Q: The target is the DUF2922 domain-containing protein from Allisonella histaminiformans: MAETKKLKMVFSTDANTHLNLTIPNPKEGLTLAGAREAATSMIPVLMTSKGAKAAALDRAVLVTTTEEELQ

The starting antibody Fv, numbered sequentially along each chain, is: VH: QVQLVQSGPEVKKPGASVKVSCKASGYFGDIGGISWVRQAPGQGLEWLGWIMPNTGETNYAQKFQGRVTMTTDTSTSTASMELRSLRSDDTAVYYCARRLPFTIPEEPPLEISLLDPWGQGTLVTVSS VL: DIQMTQSPVSLSASVGDRVTITCRASQSIGKNLNWYQQKPGRAPKLLIYYASLPRTGGPSRFSGRGSETEFSLTISSLQPEDFATYYCQQTNKYPTTFGQGTKLEIK

Predicted structure:
């Protein structure tokens, strides 16, 4: 059974919009506190294509995908 | 804020090995990875590879395959790069940088990978 | 490997000038291109990612554009702190590769 994890993040912007992104291979056992620290490290980089700047993390979701080969 | 602080300069003879360390202050290892890039005197930038602390996965440039080993120690927030069988043309400043891969789910999805921030660099001099 | 060719290799300009630096890829890379600024004795700093997206906190006078094989970085009004070497980087295929750099000098 193969298992992969992704971290979805939703940021609010300074234009009252949202920026969604996903990050591959988050730390095993990542907590909300850890996700908030990661988000804080990203905010200085993130901007939408329309020039809105990321301001705060609204949501963080750990998405687990499992694949099982049928026999 | 993330800051990357590298070990001090090294002087080595041909045939020796060097290990350069890169310590992160603040955030390390929950997402993203560490890339290593070098710059020979008066020259441009050359990528050596990256490591993902969360999985231990590495990806080395073929030019350095067999000579380079990258490791991390999450308990000390430290990444290390070892380059073996040194030659005089390995003389360079070696940088670590945070590799941040992410996808923006537009149509089509934007697949992004960038280096930010960078360490201050470590001069490695290889001379007889 | 994907070869990245920058032009010009160097140029001189005055404070207040508008300058454009170009970067050409040996094969299509979509928009998988970043721009970095490096001052002497300093580490590179990210300016632009994904061809045109500015790093937050960077000066607004820097803009990037292009896709596939042709890219440019434009500085709309040069400031004294902009005199540096600029590198493009493709992230489309391993090994990720950099252009040879464009040195921007004061006239």
């Amino acid at each position: 059974m193969a298992e992969t994890k992704k971290l979805k993040m939703v940021f609010s912007t300074d234009a009252n919009t949202h920026l969604n992104l996903t990050i591959p291979n988050p730390k095993e056992g990542l907590t909300l506190a850890g996700a908030r620290e990661a988000a804080t490290s990203m905010i200085p980089v993130l901007m939408t294509s329309k020039g809105a700047k990321a301001a705060a993390l609204d949501r963080a979701v750990l998405v687990t995908t499992t694949e099982e080969e049928l026999q | 804020q993330v800051q990357l602080v590298q070990s001090g300069p090294e002087v080595k003879k041909p045939g020796a090995s060097v290990k350069v360390s890169c310590k992160a202050s603040g955030y390390f290892g929950d997402i993203g990875g560490i890339s290593w890039v070098r710059q020979a005197p008066g020259q441009g930038l050359e990528w050596l590879g990256w490591i993902m602390p969360n999985t231990g996965e590495t990806n080395y440039a073929q030019k350095f395959q067999g000579r380079v080993t990258m490791t991390t120690d999450t308990s000390t927030s430290t990444a290390s790069m070892e380059l073996r069988s040194l030659r005089s043309d390995d003389t360079a400043v070696y940088y670590c940088a945070r590799r941040l891969p992410f996808t923006i789910p537009e149509e089509p999805p934007l697949e992004i990978s960038l280096l930010d921030p960078w360490g201050q660099g470590t001069l490695v001099t290889v001379s007889s | 490997d994907i070869q990245m060719t920058q032009s010009p290799v160097s140029l001189s300009a005055s404070v207040g000038d508008r300058v454009t630096i170009t970067c050409r890829a040996s094969q299509s890379i979509g928009k998988n291109l970043n721009w970095y600024q490096q001052k002497p004795g300093r580490a590179p700093k990210l300016l632009i990612y994904y061809a045109s997206l500015p790093r937050t906190g960077g000066p607004s006078r820097f803009s990037g554009r292009g896709s596939e094989t042709e890219f440019s970085l434009t500085i709309s009004s040069l400031q004294p702190e902009d005199f540096a070497t600029y590198y493009c980087q493709q992230t489309n295929k391993y090994p990720t590769t950099f252009g040879q750099g464009t040195k921007l000098e004061i006239k």

A: All structures and all shifts in binding described here are computed predictions, with no measurement to confirm them.

Q: What does the first step, heavy-chain D30F, do to the starting design?

A: The predicted effect is negative. In CDR-H1, D30 forms a salt bridge and a backbone hydrogen bond with target K27, and rests against target K27 and L30. Phenylalanine cannot keep the charge pairing, a plausible cause, although the variant cannot be placed reliably on the target. The starting design remains the reference.

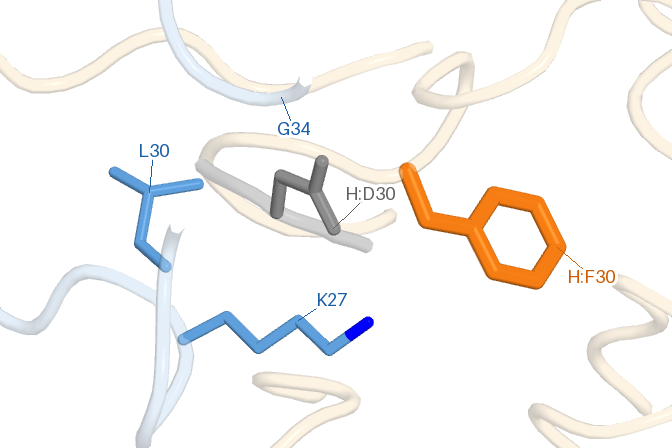
Heavy-chain D30F is overlaid on the earlier pose, with the old side chain gray, the new one orange, and target K27, L30 and G34 blue. Dashes in these pictures mark polar contacts in a single prediction; only those that persist from model to model count as bonds in the text.

Q: How does heavy-chain F102H fare?

A: It is predicted to bind far worse. This CDR-H3 phenylalanine lies against target L21 and L46. Histidine is smaller and more polar, so it probably suits those leucines poorly, but its pose is too uncertain to show what it touches.

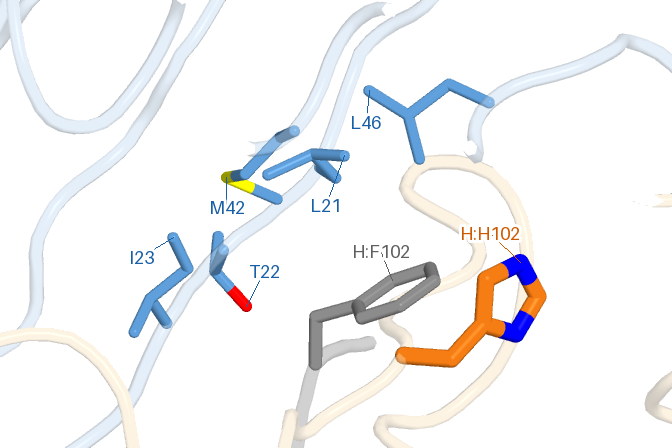
Heavy-chain F102H is superimposed on the earlier pose beside target L21, T22, I23, M42 and L46.

Q: And the substitution next door, heavy-chain P101Q?

A: That is expected to enhance affinity, and it becomes the reference. The proline sits against target P24, whereas glutamine only grazes target I23 and P24, so its own contacts do not explain the gain.

Elsewhere, heavy-chain E106 gains a hydrogen bond to target S49, and heavy-chain D30 is no longer near the like charge of target E37. Heavy-chain Y27 and L100 lose contact with target S41 and M42, respectively. Proline restricts the backbone, so removing it may let CDR-H3 settle more favorably.

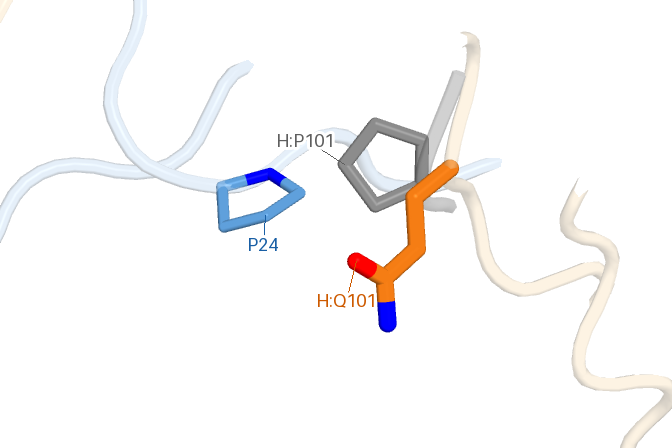
Heavy-chain P101Q is shown with target P24.

Q: With Q101 carried forward, what comes of heavy-chain R98G?

A: The predicted effect is strongly negative. At the base of CDR-H3, R98 hydrogen-bonds to both the backbone and the side chain of target S41. Glycine has no side chain to make those bonds and may also loosen the loop. This is an inference, since the variant has no dependable pose.

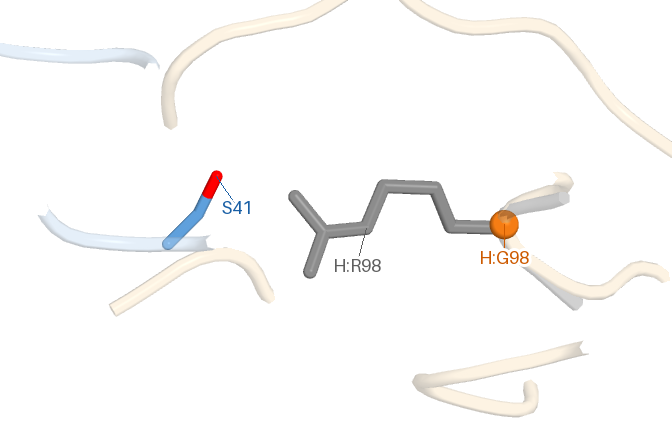
Heavy-chain R98G appears beside target S41.

Q: What about heavy-chain F102T?

A: It is inferior to the reference by the score. In that design, F102 touches target L21, M42 and L46, while threonine reaches only L21. The short, partly polar side chain probably covers too little of this hydrophobic patch.

Heavy-chain D30 also loses its salt bridge and backbone bond with target K27 and its contact with target L30. New contacts from heavy-chain V2 to target S41, and from heavy-chain Y27 to target K27 and L30, apparently do not compensate.

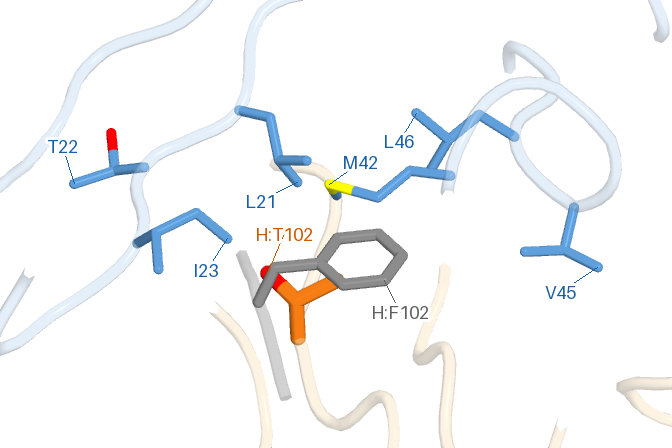
Heavy-chain F102T is drawn among target L21, T22, I23, M42, V45 and L46.

Q: How does heavy-chain R98L compare with the reference?

A: It is expected to reduce affinity sharply. Leucine only brushes target S41 and cannot replace arginine's hydrogen bonds. Heavy-chain T103 loses its backbone bond with target T22, and heavy-chain D30 trades its salt bridge and backbone pairing with target K27 for a side-chain bond to that residue's backbone. Heavy-chain F102 does gain target V45. Taken with the glycine result, this suggests that position 98 needs reach and hydrogen-bond donors, which bulk alone cannot supply.

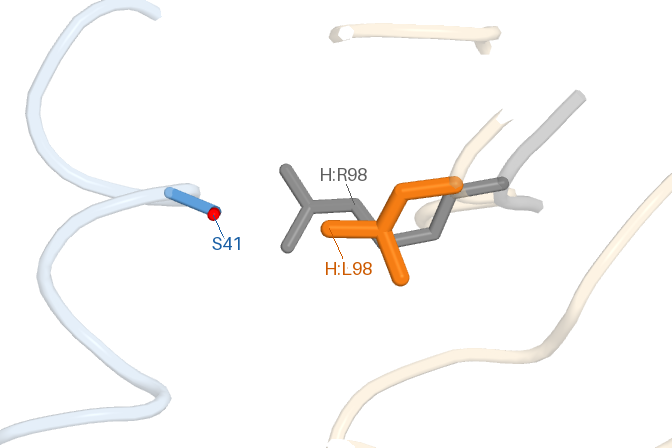
Heavy-chain R98L is shown next to target S41.

Q: What happens with heavy-chain I104S?

A: This variant is predicted to bind much worse. In CDR-H3, I104 leans on L19 in a target strand. Small, polar serine would probably give up that hydrophobic contact, though the modelled placement is too doubtful to tell.

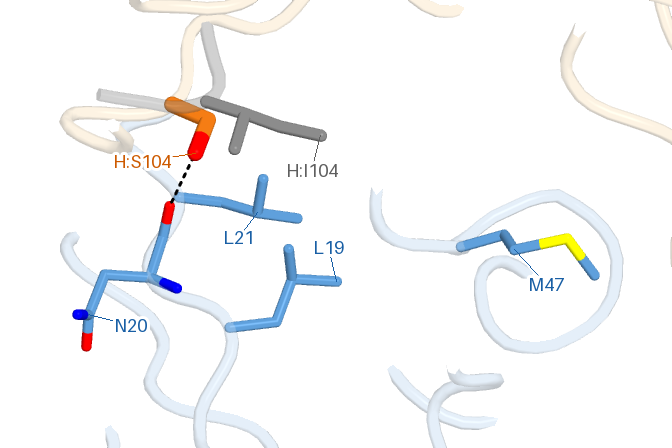
Heavy-chain I104S appears with target L19, N20, L21 and M47.

Q: What is the outcome of light-chain Y49W?

A: Predicted binding is about the same, so tyrosine stays. Either residue at this framework position touches target V45 and hydrogen-bonds to its backbone, and tryptophan also reaches target L46. Heavy-chain R98, L100 and D116 gain packing with target S41, M42 and V45, respectively.

Against that, heavy-chain I104 leaves target L19, and hydrogen bonds disappear between heavy-chain E106 and target S49 and between light-chain T56 and the backbone of target P44. The gains and losses may cancel.

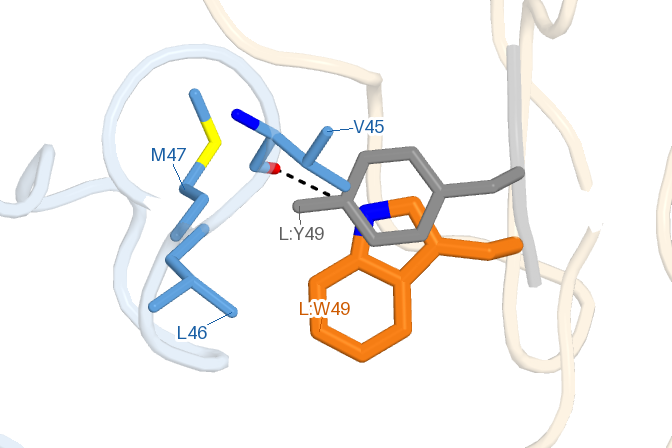
Light-chain Y49W is drawn beside target V45, L46 and M47.

Q: And heavy-chain E106D?

A: Here the predicted effect is negative. This CDR-H3 glutamate hydrogen-bonds to the backbone and side chain of target S49, while aspartate makes no consistent contact with the target. The charge is unchanged, so the likely problem is that aspartate is a methylene group too short.

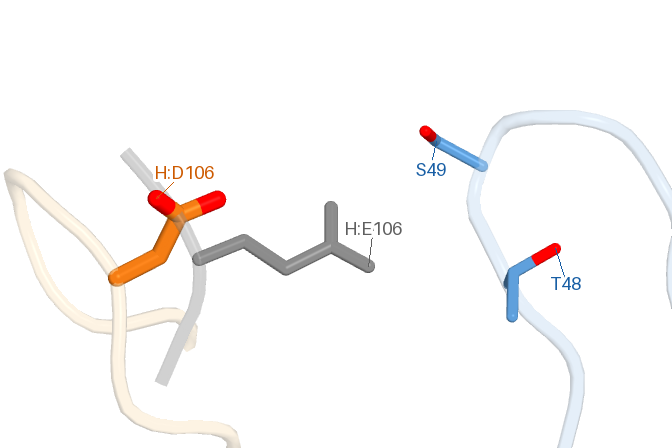
Heavy-chain E106D is shown with target T48 and S49.

Q: Where does heavy-chain P105E lead?

A: It is predicted to bind far better and becomes the reference. Proline simply rests on target N20. Glutamate keeps that contact, pairs its backbone with that of N20, and hydrogen-bonds to target T22. Heavy-chain F102 also gains packing with target V45, as does heavy-chain E106 with target T48 and S49.

Proline has no backbone NH to donate, so replacing it may help CDR-H3 pair along the target strand. This step does not separate the benefit of removing proline from that of adding glutamate's side chain.

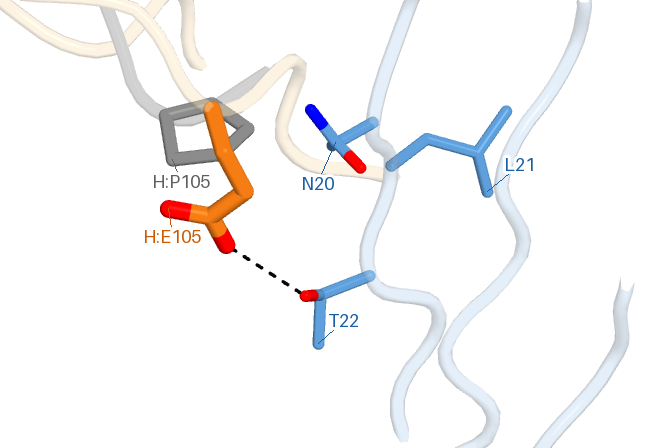
Heavy-chain P105E appears alongside target N20, L21 and T22.

Q: On the design with Q101 and E105, what does heavy-chain I31V do?

A: The predicted effect is neutral, and isoleucine is kept. In CDR-H1, I31 contacts target I23, A38 and M42. Valine retains I23 and A38 but falls short of M42. A slightly smaller branched hydrophobe seems adequate, perhaps because heavy-chain F102 also covers that methionine.

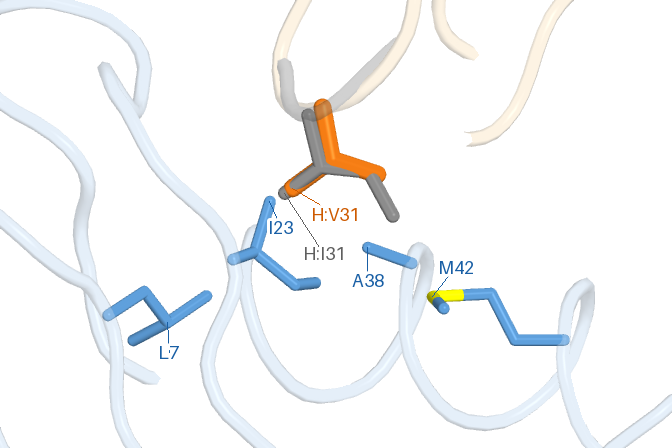
Heavy-chain I31V is drawn among target L7, I23, A38 and M42.

Q: How does light-chain L53R turn out?

A: It is roughly level with the reference by the score and is not adopted. The CDR-L2 leucine only skims target M47 and T48. Arginine lies against target M47 and hydrogen-bonds to its backbone and to target S49, while heavy-chain L110 loses its contact with S49. That loss, or the cost of drawing a flexible charged group out of water, may offset the new bonds.

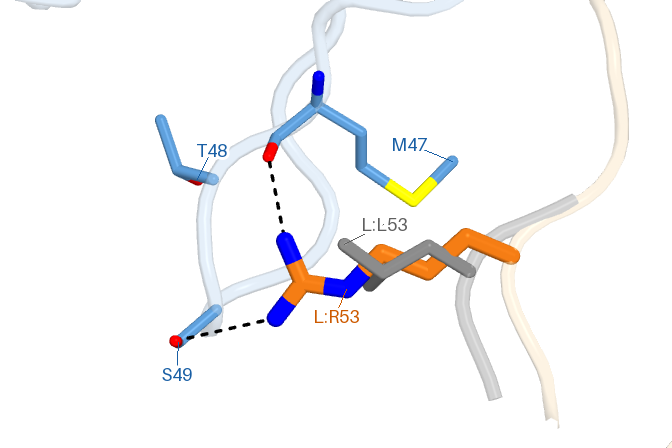
Light-chain L53R is shown beside target M47, T48 and S49.

Q: What about heavy-chain M52N?

A: Affinity is expected to stay much the same, so the reference stands. This CDR-H2 methionine has no persistent target contact, and asparagine only just reaches target N25. The position seems too peripheral for this substitution to matter.

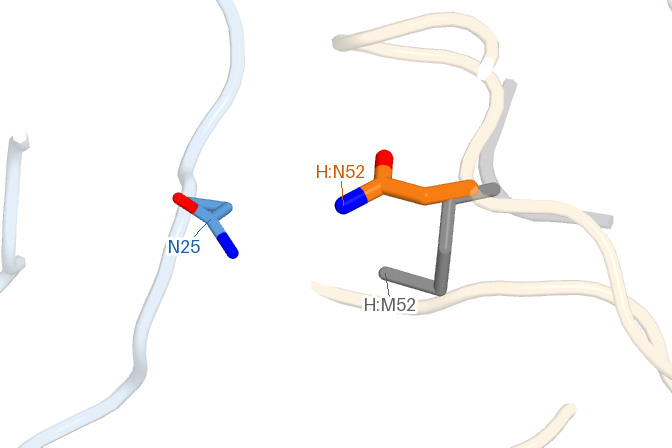
Heavy-chain M52N appears with target N25.

Q: What follows from heavy-chain Q101N?

A: No clear change in binding is predicted, and glutamine stays. Both amides make only glancing contact with target I23 and P24. That fits the idea that the earlier gain here comes from removing proline rather than from anything specific to glutamine.

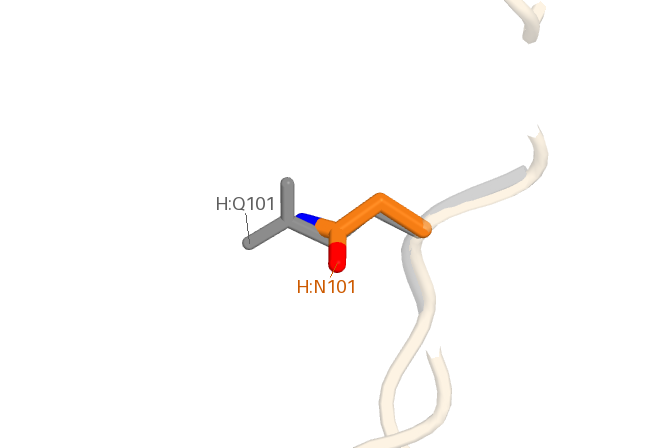
Heavy-chain Q101N is shown with no target residue near enough to draw.

Q: And heavy-chain F102L?

A: It is expected to reduce affinity. In the current reference, F102 spans target M42, V45 and L46, but leucine touches only L46. Being hydrophobic is apparently not enough. With histidine and threonine also predicted to bind worse, the patch seems to favor a broad, nonpolar ring.

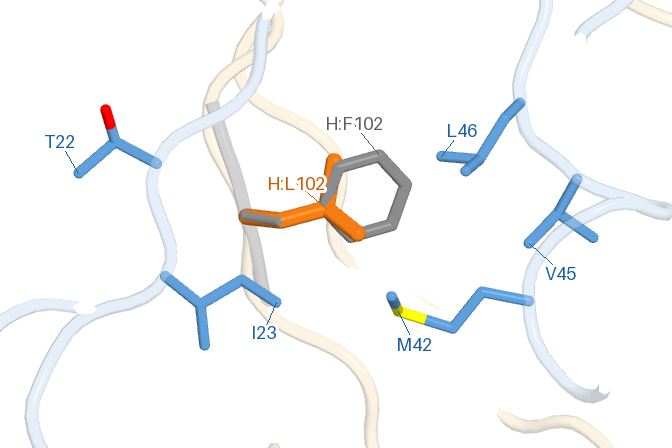
Heavy-chain F102L is drawn with target T22, I23, M42, V45 and L46.

Q: Which design is best overall?

A: The one carrying heavy-chain P101Q and P105E. It is predicted to bind far better than the start, and its interface is modelled with confidence. Its sequence is: VH: QVQLVQSGPEVKKPGASVKVSCKASGYFGDIGGISWVRQAPGQGLEWLGWIMPNTGETNYAQKFQGRVTMTTDTSTSTASMELRSLRSDDTAVYYCARRLQFTIEEEPPLEISLLDPWGQGTLVTVSS VL: DIQMTQSPVSLSASVGDRVTITCRASQSIGKNLNWYQQKPGRAPKLLIYYASLPRTGGPSRFSGRGSETEFSLTISSLQPEDFATYYCQQTNKYPTTFGQGTKLEIK

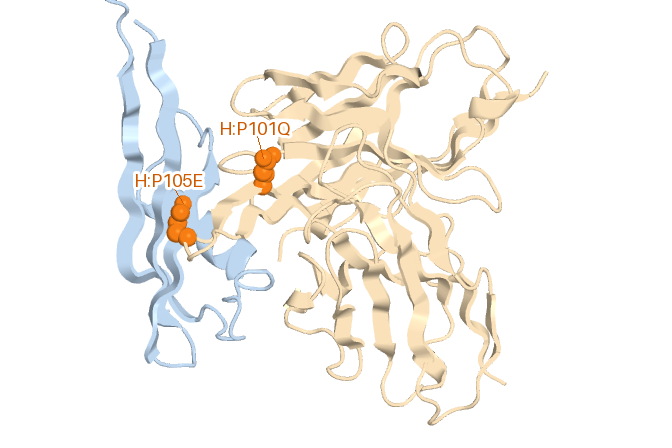
The whole final complex shows the target in pale blue and the binder in pale orange, with the side chains from heavy-chain P101Q and P105E as orange spheres.

Q: What does this target want from a binder?

A: The predictions favor a heavy-chain CDR-H3 that combines hydrophobic cover with hydrogen bonds. That means arginine at 98 for target S41, phenylalanine at 102 over target M42, V45 and L46, and a hydrophobe such as isoleucine at 104 against target L19. Heavy-chain T103 and E105 pair their backbones with target T22 and N20, and position 106 needs glutamate's length to reach target S49. Either amide serves at 101.

Around that loop, they favor heavy-chain D30 opposite target K27, a branched hydrophobe at heavy-chain 31, and a hydrogen-bonding aromatic at light-chain 49 beside target V45. They argue against proline at heavy-chain 101 or 105, a smaller or more polar residue at 102 or 104, and giving up the polar contacts at 30, 98 or 106. Extra contacts at light-chain 49 and 53 bring no predicted gain when others are lost in exchange.